# Mutating a minibinder against a SnoaL-like protein

## The starting design

The target was a SnoaL-like domain-containing protein from Gammaproteobacteria, possibly a single domain of it.

Target sequence: MNTSMLEIIDKQHIQELQNHYSYSIDSGRYDNLDAMFTPNATYNFITGFTDNIEALKQTIREALQPLKTSQHINGNQWAEIEGDFAKAGCYFTVHMHREGLVDGEHFEMGGRYDDELTRTSDGWRFSKRTITILWSDGNRKVRWQDQ

Starting 65-residue binder: MPKTVEEAAESEDPEEIAEALVELLPLIDPDIAERVERAREAAESEEDLLARLRRIARGYFPPPV

Co-folded model of the target and the binder:
Amino acid sequence: MNTSMLEIIDKQHIQELQNHYSYSIDSGRYDNLDAMFTPNATYNFITGFTDNIEALKQTIREALQPLKTSQHINGNQWAEIEGDFAKAGCYFTVHMHREGLVDGEHFEMGGRYDDELTRTSDGWRFSKRTITILWSDGNRKVRWQDQ
Amino acid sequence: MPKTVEEAAESEDPEEIAEALVELLPLIDPDIAERVERAREAAESEEDLLARLRRIARGYFPPPV
Repeated sequence: MNTSMLEIIDKQHIQELQNHYSYSIDSGRYDNLDAMFTPNATYNFITGFTDNIEALKQTIREALQPLKTSQHINGNQWAEIEGDFAKAGCYFTVHMHREGLVDGEHFEMGGRYDDELTRTSDGWRFSKRTITILWSDGNRKVRWQDQ
Repeated sequence: MPKTVEEAAESEDPEEIAEALVELLPLIDPDIAERVERAREAAESEEDLLARLRRIARGYFPPPV
């Protein structure tokens, strides 16, 4: 298999990681992330960060488990491979539903993931994910009830 | 100035917290400047203002995922 075919395969695997992250967290399968992140991977946002996979899984559980539904949709995915390291990214939108809120039961955000990855003996893993929010709409109390 | 809202919530200076909230959060809370101003108006002391601003700052956990 030549070098350019190997790069295509690597890009396809990274794209699958990007999508499987979103599907896993929306389906409540948080332990799937053990195969997607390095143990000391960082996850970064302006309201807080985590620096290990167990803290990340707990953060995601707290964020999404209370919702009736969440749906992340990724787009414009890209990856750049350099040996055993990669950079990747995509845009996303997320739609969230929480029942019982008088001011509206829906909240949505659009943003971007910016990723660093490393090739391990078991495949590609995220080593750093940074989330940037570009817009939001709806009732933010769906997500942050005291806000 | 703090780089994150979590760092801001640890400050003992209510003005540092207020500035960080207004700078960092408009895209996820377009009302944040008004909420900070209401906290200033309602506070009965500097200690009360600090508590009110910390409560606002901590209310954005967990972060987007």

Nothing here was measured: the structures were modelled, and each mutation's effect was inferred from how a prediction rated the interface.

The binder sat against the target in three places. Binder T4, V5 and E6 ran alongside the target loop from I46 to G48. Binder L27 and I28 lay near target I133 and L134, while binder D29 and D31 formed salt bridges with target R140. The binder's tail, Y60 to V65, passed target R143 and W144 and ended in a pocket lined by target Y21, Y43 and Y113.

Each step was made on, and compared with, the best design so far, called the reference.

## Step 1: R35K, I56A, P62S

Binder R35 and the backbone of I56 hydrogen-bonded to target Q147, and binder P62 rested on target E62 and A63. Mutating all three gave a predicted loss. A56 had no steady contact, and S62 gave up the packing while hydrogen-bonding to target R143. Serine may have loosened the tail, though no single mutation could be blamed.

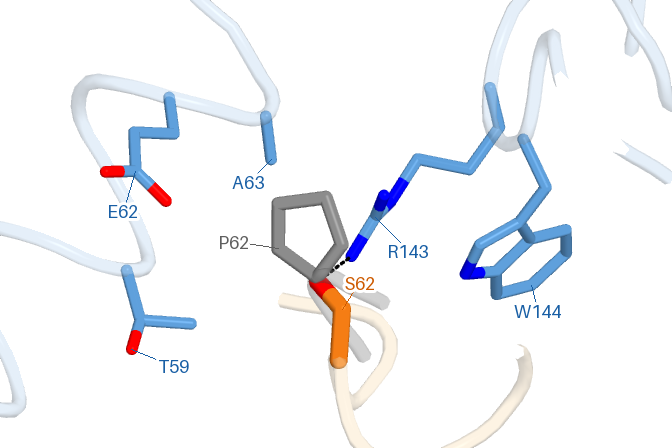
P62S near target E62, A63, R143 and W144, with the old side chain gray, the new one orange and target residues blue. Only one of the repeated predictions is pictured each time, with dashes for its possible hydrogen bonds; the text goes by what most predictions agree on, which may be fewer bonds.

## Step 2: F61A

Binder F61, in the tail, lay against target T47. Trimming it to alanine was predicted to improve binding, and this became the reference. A61 only grazed T47, but binder Y60 gained a hydrogen bond to target R140, and binder P62 moved from target E62 and A63 to G48. Removing the ring perhaps let the tail settle differently, although its tip now lay outside the pocket.

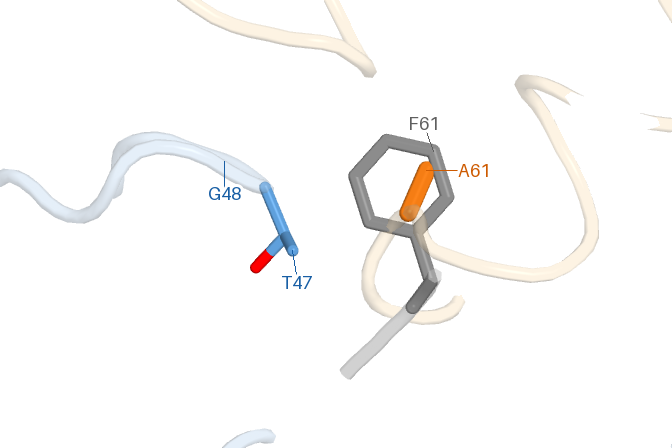
F61A beside target T47 and G48.

## Step 3: I28F

Binder I28 sat in a loop against target I46, I133 and W144. With phenylalanine there, predicted affinity fell sharply. The model could not place the binder with confidence, so no contacts explained the result. The larger ring may not have suited the interface as it was then arranged.

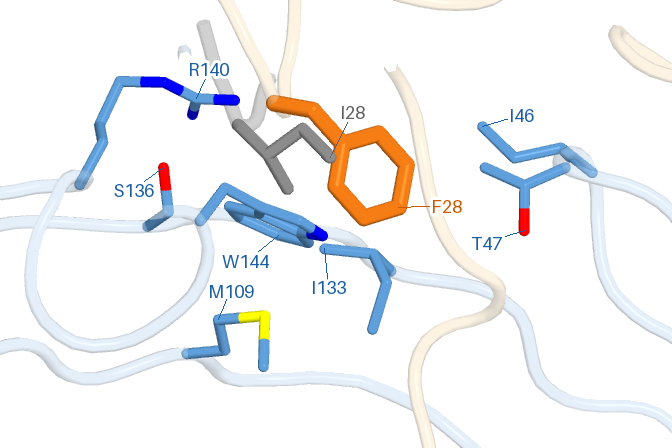
I28F among target I46, M109, I133 and W144.

## Step 4: V65I

The binder's last residue, V65, now touched target Q58. Lengthening it to isoleucine left predicted binding essentially unchanged, and the reference was kept. I65 also reached target A55, but an extra methyl group probably bought little outside the pocket.

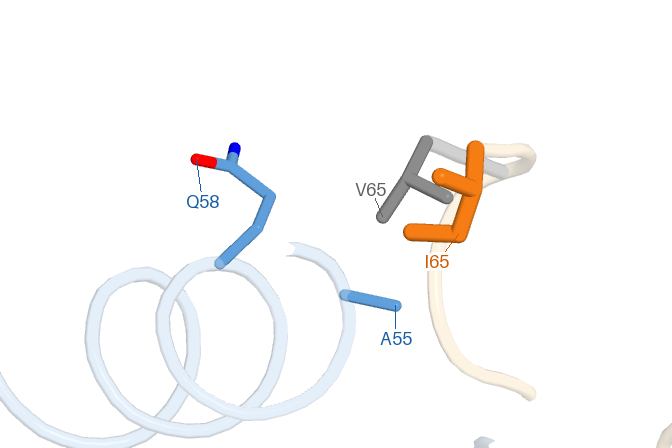
V65I next to target A55 and Q58.

## Step 5: D31W

Binder D31, on the third helix, formed a salt bridge with target R140. The predicted effect of tryptophan was strongly negative. W31 found no steady partner, the binder shifted, and its L27 left target I133. Either the lost charge or the added bulk could have been responsible.

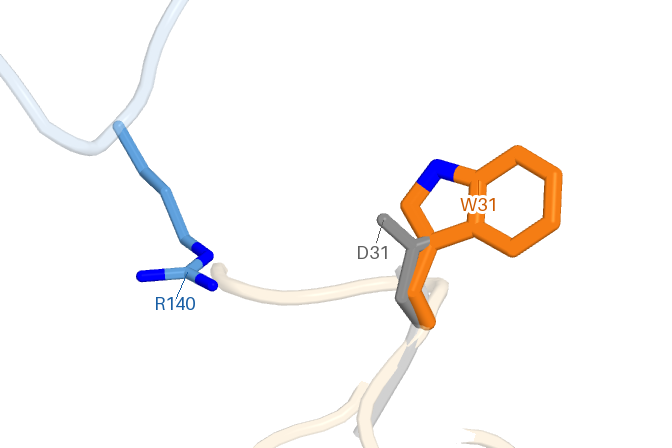
D31W near target R140.

## Step 6: V5T, E6Q, L25N

Binder V5 and E6 made backbone hydrogen bonds with target I46 and T47 and packed against T47 and G48, respectively. Binder L25 just brushed target I46. The triple mutant was far inferior by the score and yielded no reliable bound structure. Making two hydrophobic helix residues polar might have disturbed the binder's own fold.

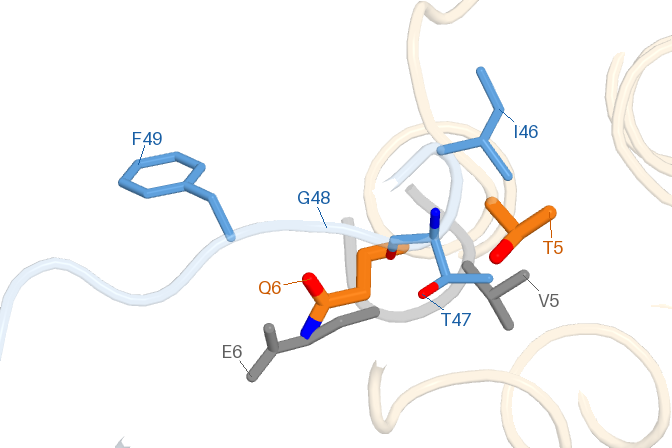
E6Q and V5T along target I46, T47, G48 and F49.

## Step 7: L27P, P63M, V65I

Binder L27 lay on target I133 and L134, while binder P63 and V65 touched target E62 and Q58, respectively. Together the mutations produced a predicted gain, and all three entered the reference.

The tail's tip was back in the pocket. I65 packed against target F92, M109, I131 and I133, its backbone hydrogen-bonding to target Y21, Y43 and Y113. M63 reached target A63, M96, M109, R143 and W144. P27 kept the contact with target I133 and the backbone bond to S136. Burying nonpolar side chains plausibly outweighed the loss of binder D31's salt bridge. Since V65I alone had been neutral, the gain apparently needed at least one of the other mutations.

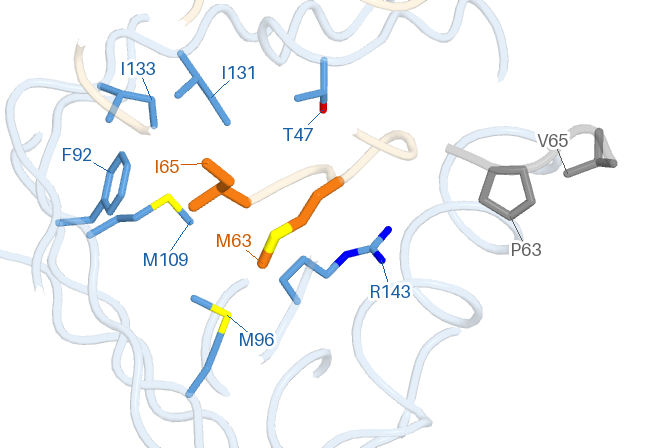
V65I and P63M among target F92, M96, M109, I131 and I133, with the old binder laid onto the new pose.

## Step 8: E6L, R35S, R55H

Binder E6 rested on target G48, binder R35 hydrogen-bonded to target Q147, and binder R55 grazed that same glutamine. A large predicted loss followed. L6 kept only its backbone bond, S35 had no steady contact, and H55 remained marginal. The tail also lost some pocket packing, so the damage may have spread beyond the mutated sites.

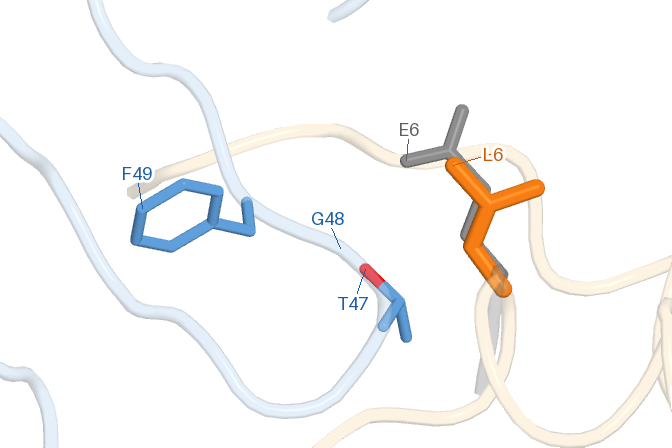
E6L beside target T47, G48 and F49.

## Step 9: L24V

Binder L24, on the second helix, made only glancing contact with target I46. Valine was predicted to impair binding severely. V24 actually packed against I46, so the contacts did not explain this. Valine is shorter and less suited to helices, and may have supported the binder's fold less well.

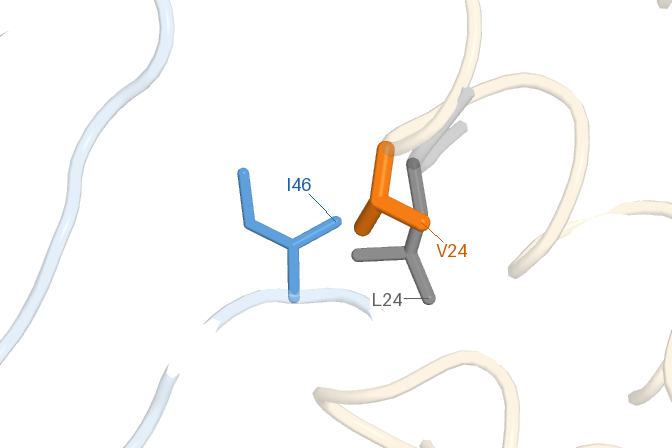
L24V next to target I46.

## Step 10: A61E, P64E, I65P

The backbone of binder A61 bonded to target R143 and W144. Binder P64 nestled against target Y43, F45, L56, T59 and I60, and binder I65 occupied the pocket. Predicted affinity decreased steeply. E64 gained a salt bridge with target R143, but E61 hardly reached W144, and P65 kept only the Y113 bond among the three target tyrosines. Charges and a shortened terminal side chain probably matched this nonpolar cavity poorly.

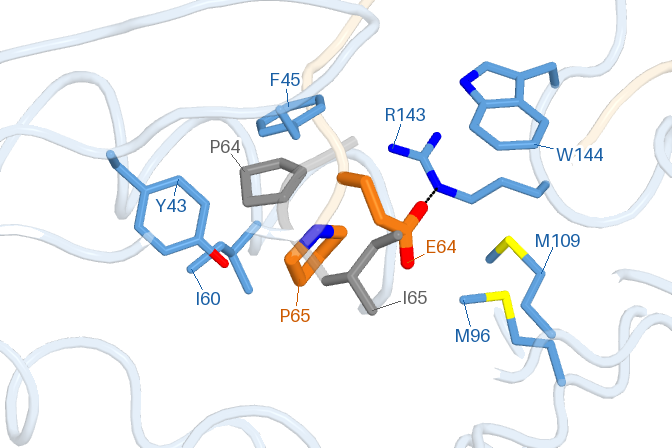
I65P and P64E among target Y43, F45, I60, M109 and R143.

## Step 11: E6K, P27E, P62K

Binder E6 touched target G48, binder P27 lay on target I133, and binder P62 sat against target F45. The predicted effect was negative. K62 formed a salt bridge with target D146 and E27 moved to target L134, but all three original packing contacts disappeared, as did binder A61's backbone bonds. The new ion pair apparently did not compensate.

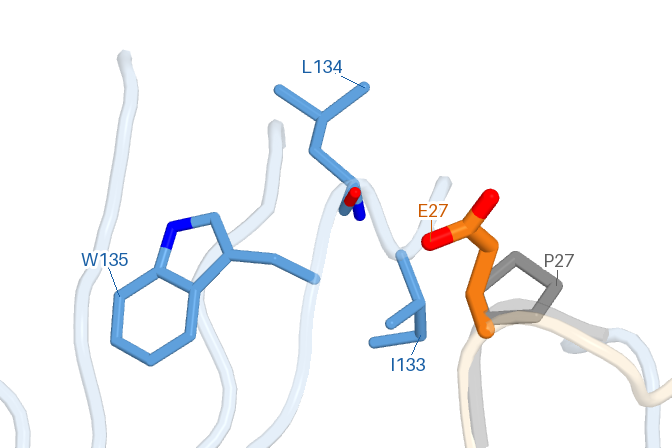
P27E near target I133, L134 and W135.

## Step 12: M63I

Binder M63 reached among target A63, M96, M109, R143 and W144. Isoleucine proved much inferior by the score. I63 held no steady contact, and binder A61 lost its bonds to target R143 and W144. Hydrophobicity alone seemed insufficient: the site probably needed methionine's long, flexible, unbranched chain.

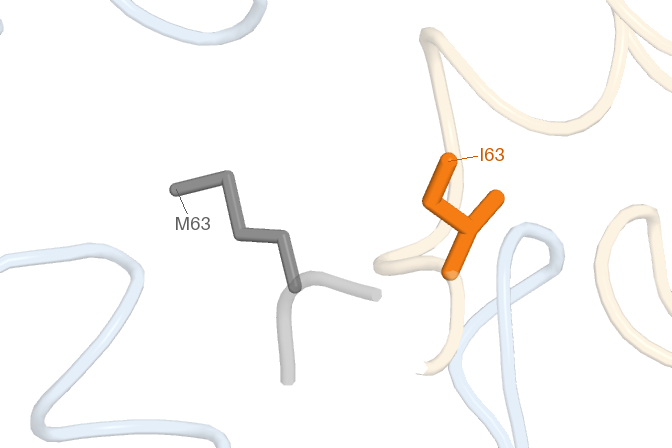
M63I, with the old binder laid onto the new pose.

## Step 13: K3R, D29R, P62E

Binder K3 skimmed target N44 and I46, binder D29 formed a salt bridge with target R140, and binder P62 contacted target F45 and R143. This combination brought a large predicted loss, with no dependable placement of the binder. Repulsion between R29 and target R140 was a plausible cause, but it was not tested separately.

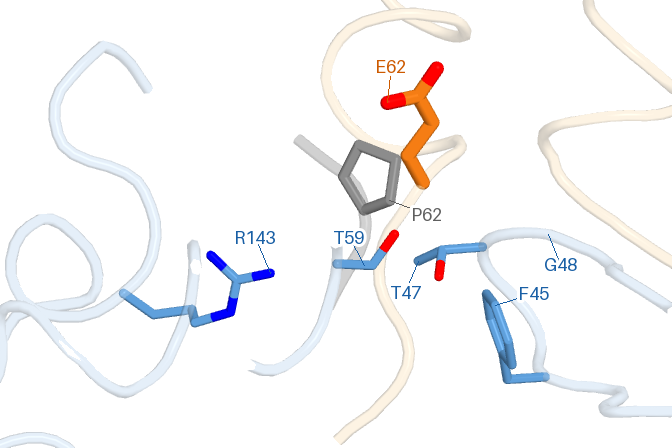
P62E near target F45, T47 and R143.

## Step 14: P64A

Binder P64 fitted against target Y43, F45, L56, T59 and I60. Alanine lowered the predicted affinity. A64 made only faint contact with that wall, and binder A61 again lost its backbone bonds. Proline likely both filled the space and held the tail in shape.

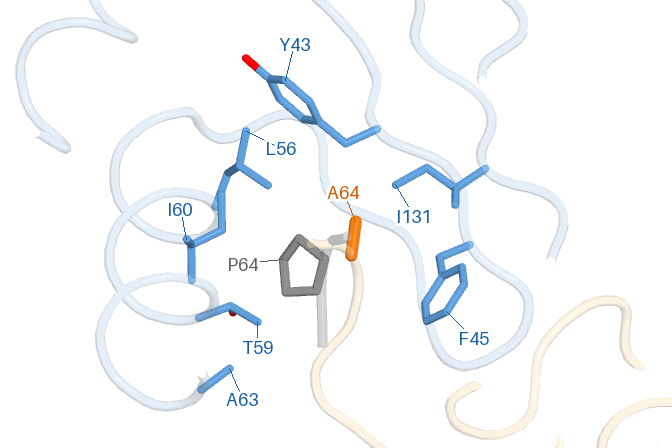
P64A facing target Y43, F45, L56, T59 and I60.

## Step 15: E6R, P27S, I28F

Binder E6 lay on target G48, binder P27 on target I133, and binder I28 on target I133 and W144. The predicted effect was about neutral, so the reference stayed. F28 added contacts with target I46 and M109, S27 hydrogen-bonded to the backbone of target I133, and R6 lost the G48 packing. Favorable and unfavorable changes may have cancelled.

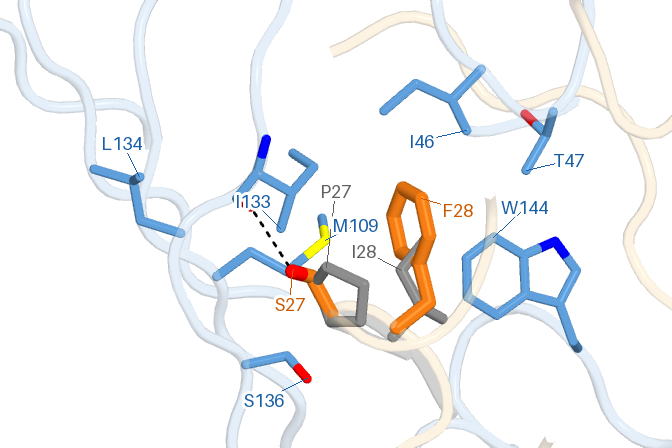
I28F and P27S among target I46, M109, I133, S136 and W144.

## Step 16: E6H

Binder E6 paired its backbone with target T47 and packed on G48. Histidine was predicted to impair binding. H6 retained the backbone bond but not the packing, as leucine, lysine and arginine had. This single mutation suggested that the glutamate side chain itself mattered, whether at the interface or within the binder's first helix.

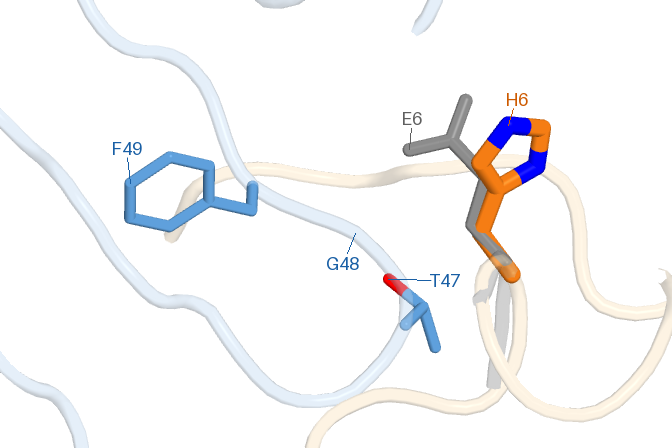
E6H beside target T47, G48 and F49.

## Step 17: P64K

Binder P64 sat against the mostly nonpolar wall formed by target Y43, F45, L56, T59 and I60. Lysine resulted in a predicted loss. K64 had no steady contact, and the bonds from binder A61 to target R143 and W144 were gone. Like glutamate and alanine, it presumably lacked proline's compact fit and rigidity.

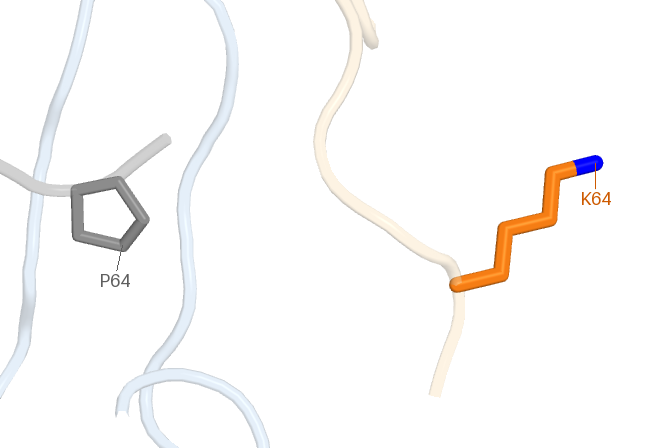
P64K, with the old binder laid onto the new pose.

## Step 18: I28F

Binder I28 touched target I133 and W144. With phenylalanine as the only change, predicted affinity increased, and the mutation was kept. F28 retained both contacts and added target I46 and M109, while binder L24 closed onto target I46.

The same mutation had been strongly unfavorable in step 3, so the ring's fit probably depended on the changes from step 7. The result also implied that E6R and P27S together had offset its benefit in step 15.

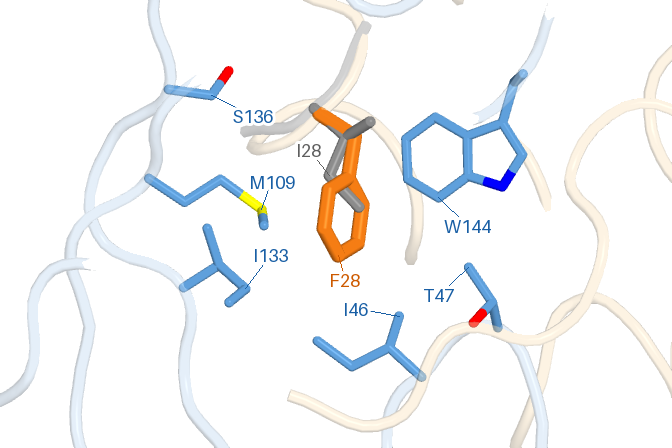
I28F among target I46, M109, I133 and W144.

## The final design

The best design carried L27P, I28F, F61A, P63M and V65I. It was far superior to the start by the score, and its interface was predicted with confidence.

Final sequence: MPKTVEEAAESEDPEEIAEALVELLPPFDPDIAERVERAREAAESEEDLLARLRRIARGYAPMPI

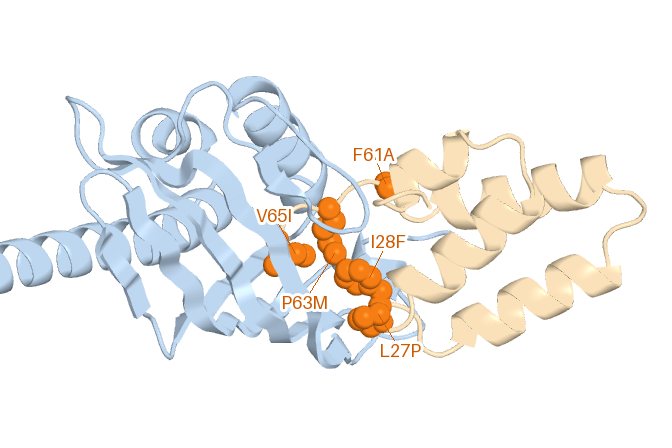
The final complex, with the target pale blue, the binder pale orange and side chains that differ from the start as orange spheres.

## What this target wants from a binder

The predictions favored a nonpolar tail seated in the target's pocket. That meant a long, flexible methionine at binder position 63 near target M96 and M109, and a rigid proline at 64 against target Y43 and F45. Isoleucine at 65 accompanied them, with its backbone bonded to target Y21, Y43 and Y113. Leading into the pocket, alanine was preferred to phenylalanine at binder position 61, and no design that replaced P62 scored better.

Outside the tail, the predictions favored phenylalanine at binder position 28 against target I46, M109, I133 and W144, but only once P27, M63 and I65 were present. The final interface also relied on binder V5 and E6 pairing with the target backbone at I46 and T47, and on binder D29 and Y60 engaging target R140.

The predictions argued against charged residues in the tail, isoleucine at binder position 63, alanine at 64, valine at 24, tryptophan at 31 and replacing E6. New salt bridges did not rescue designs that gave up nonpolar packing.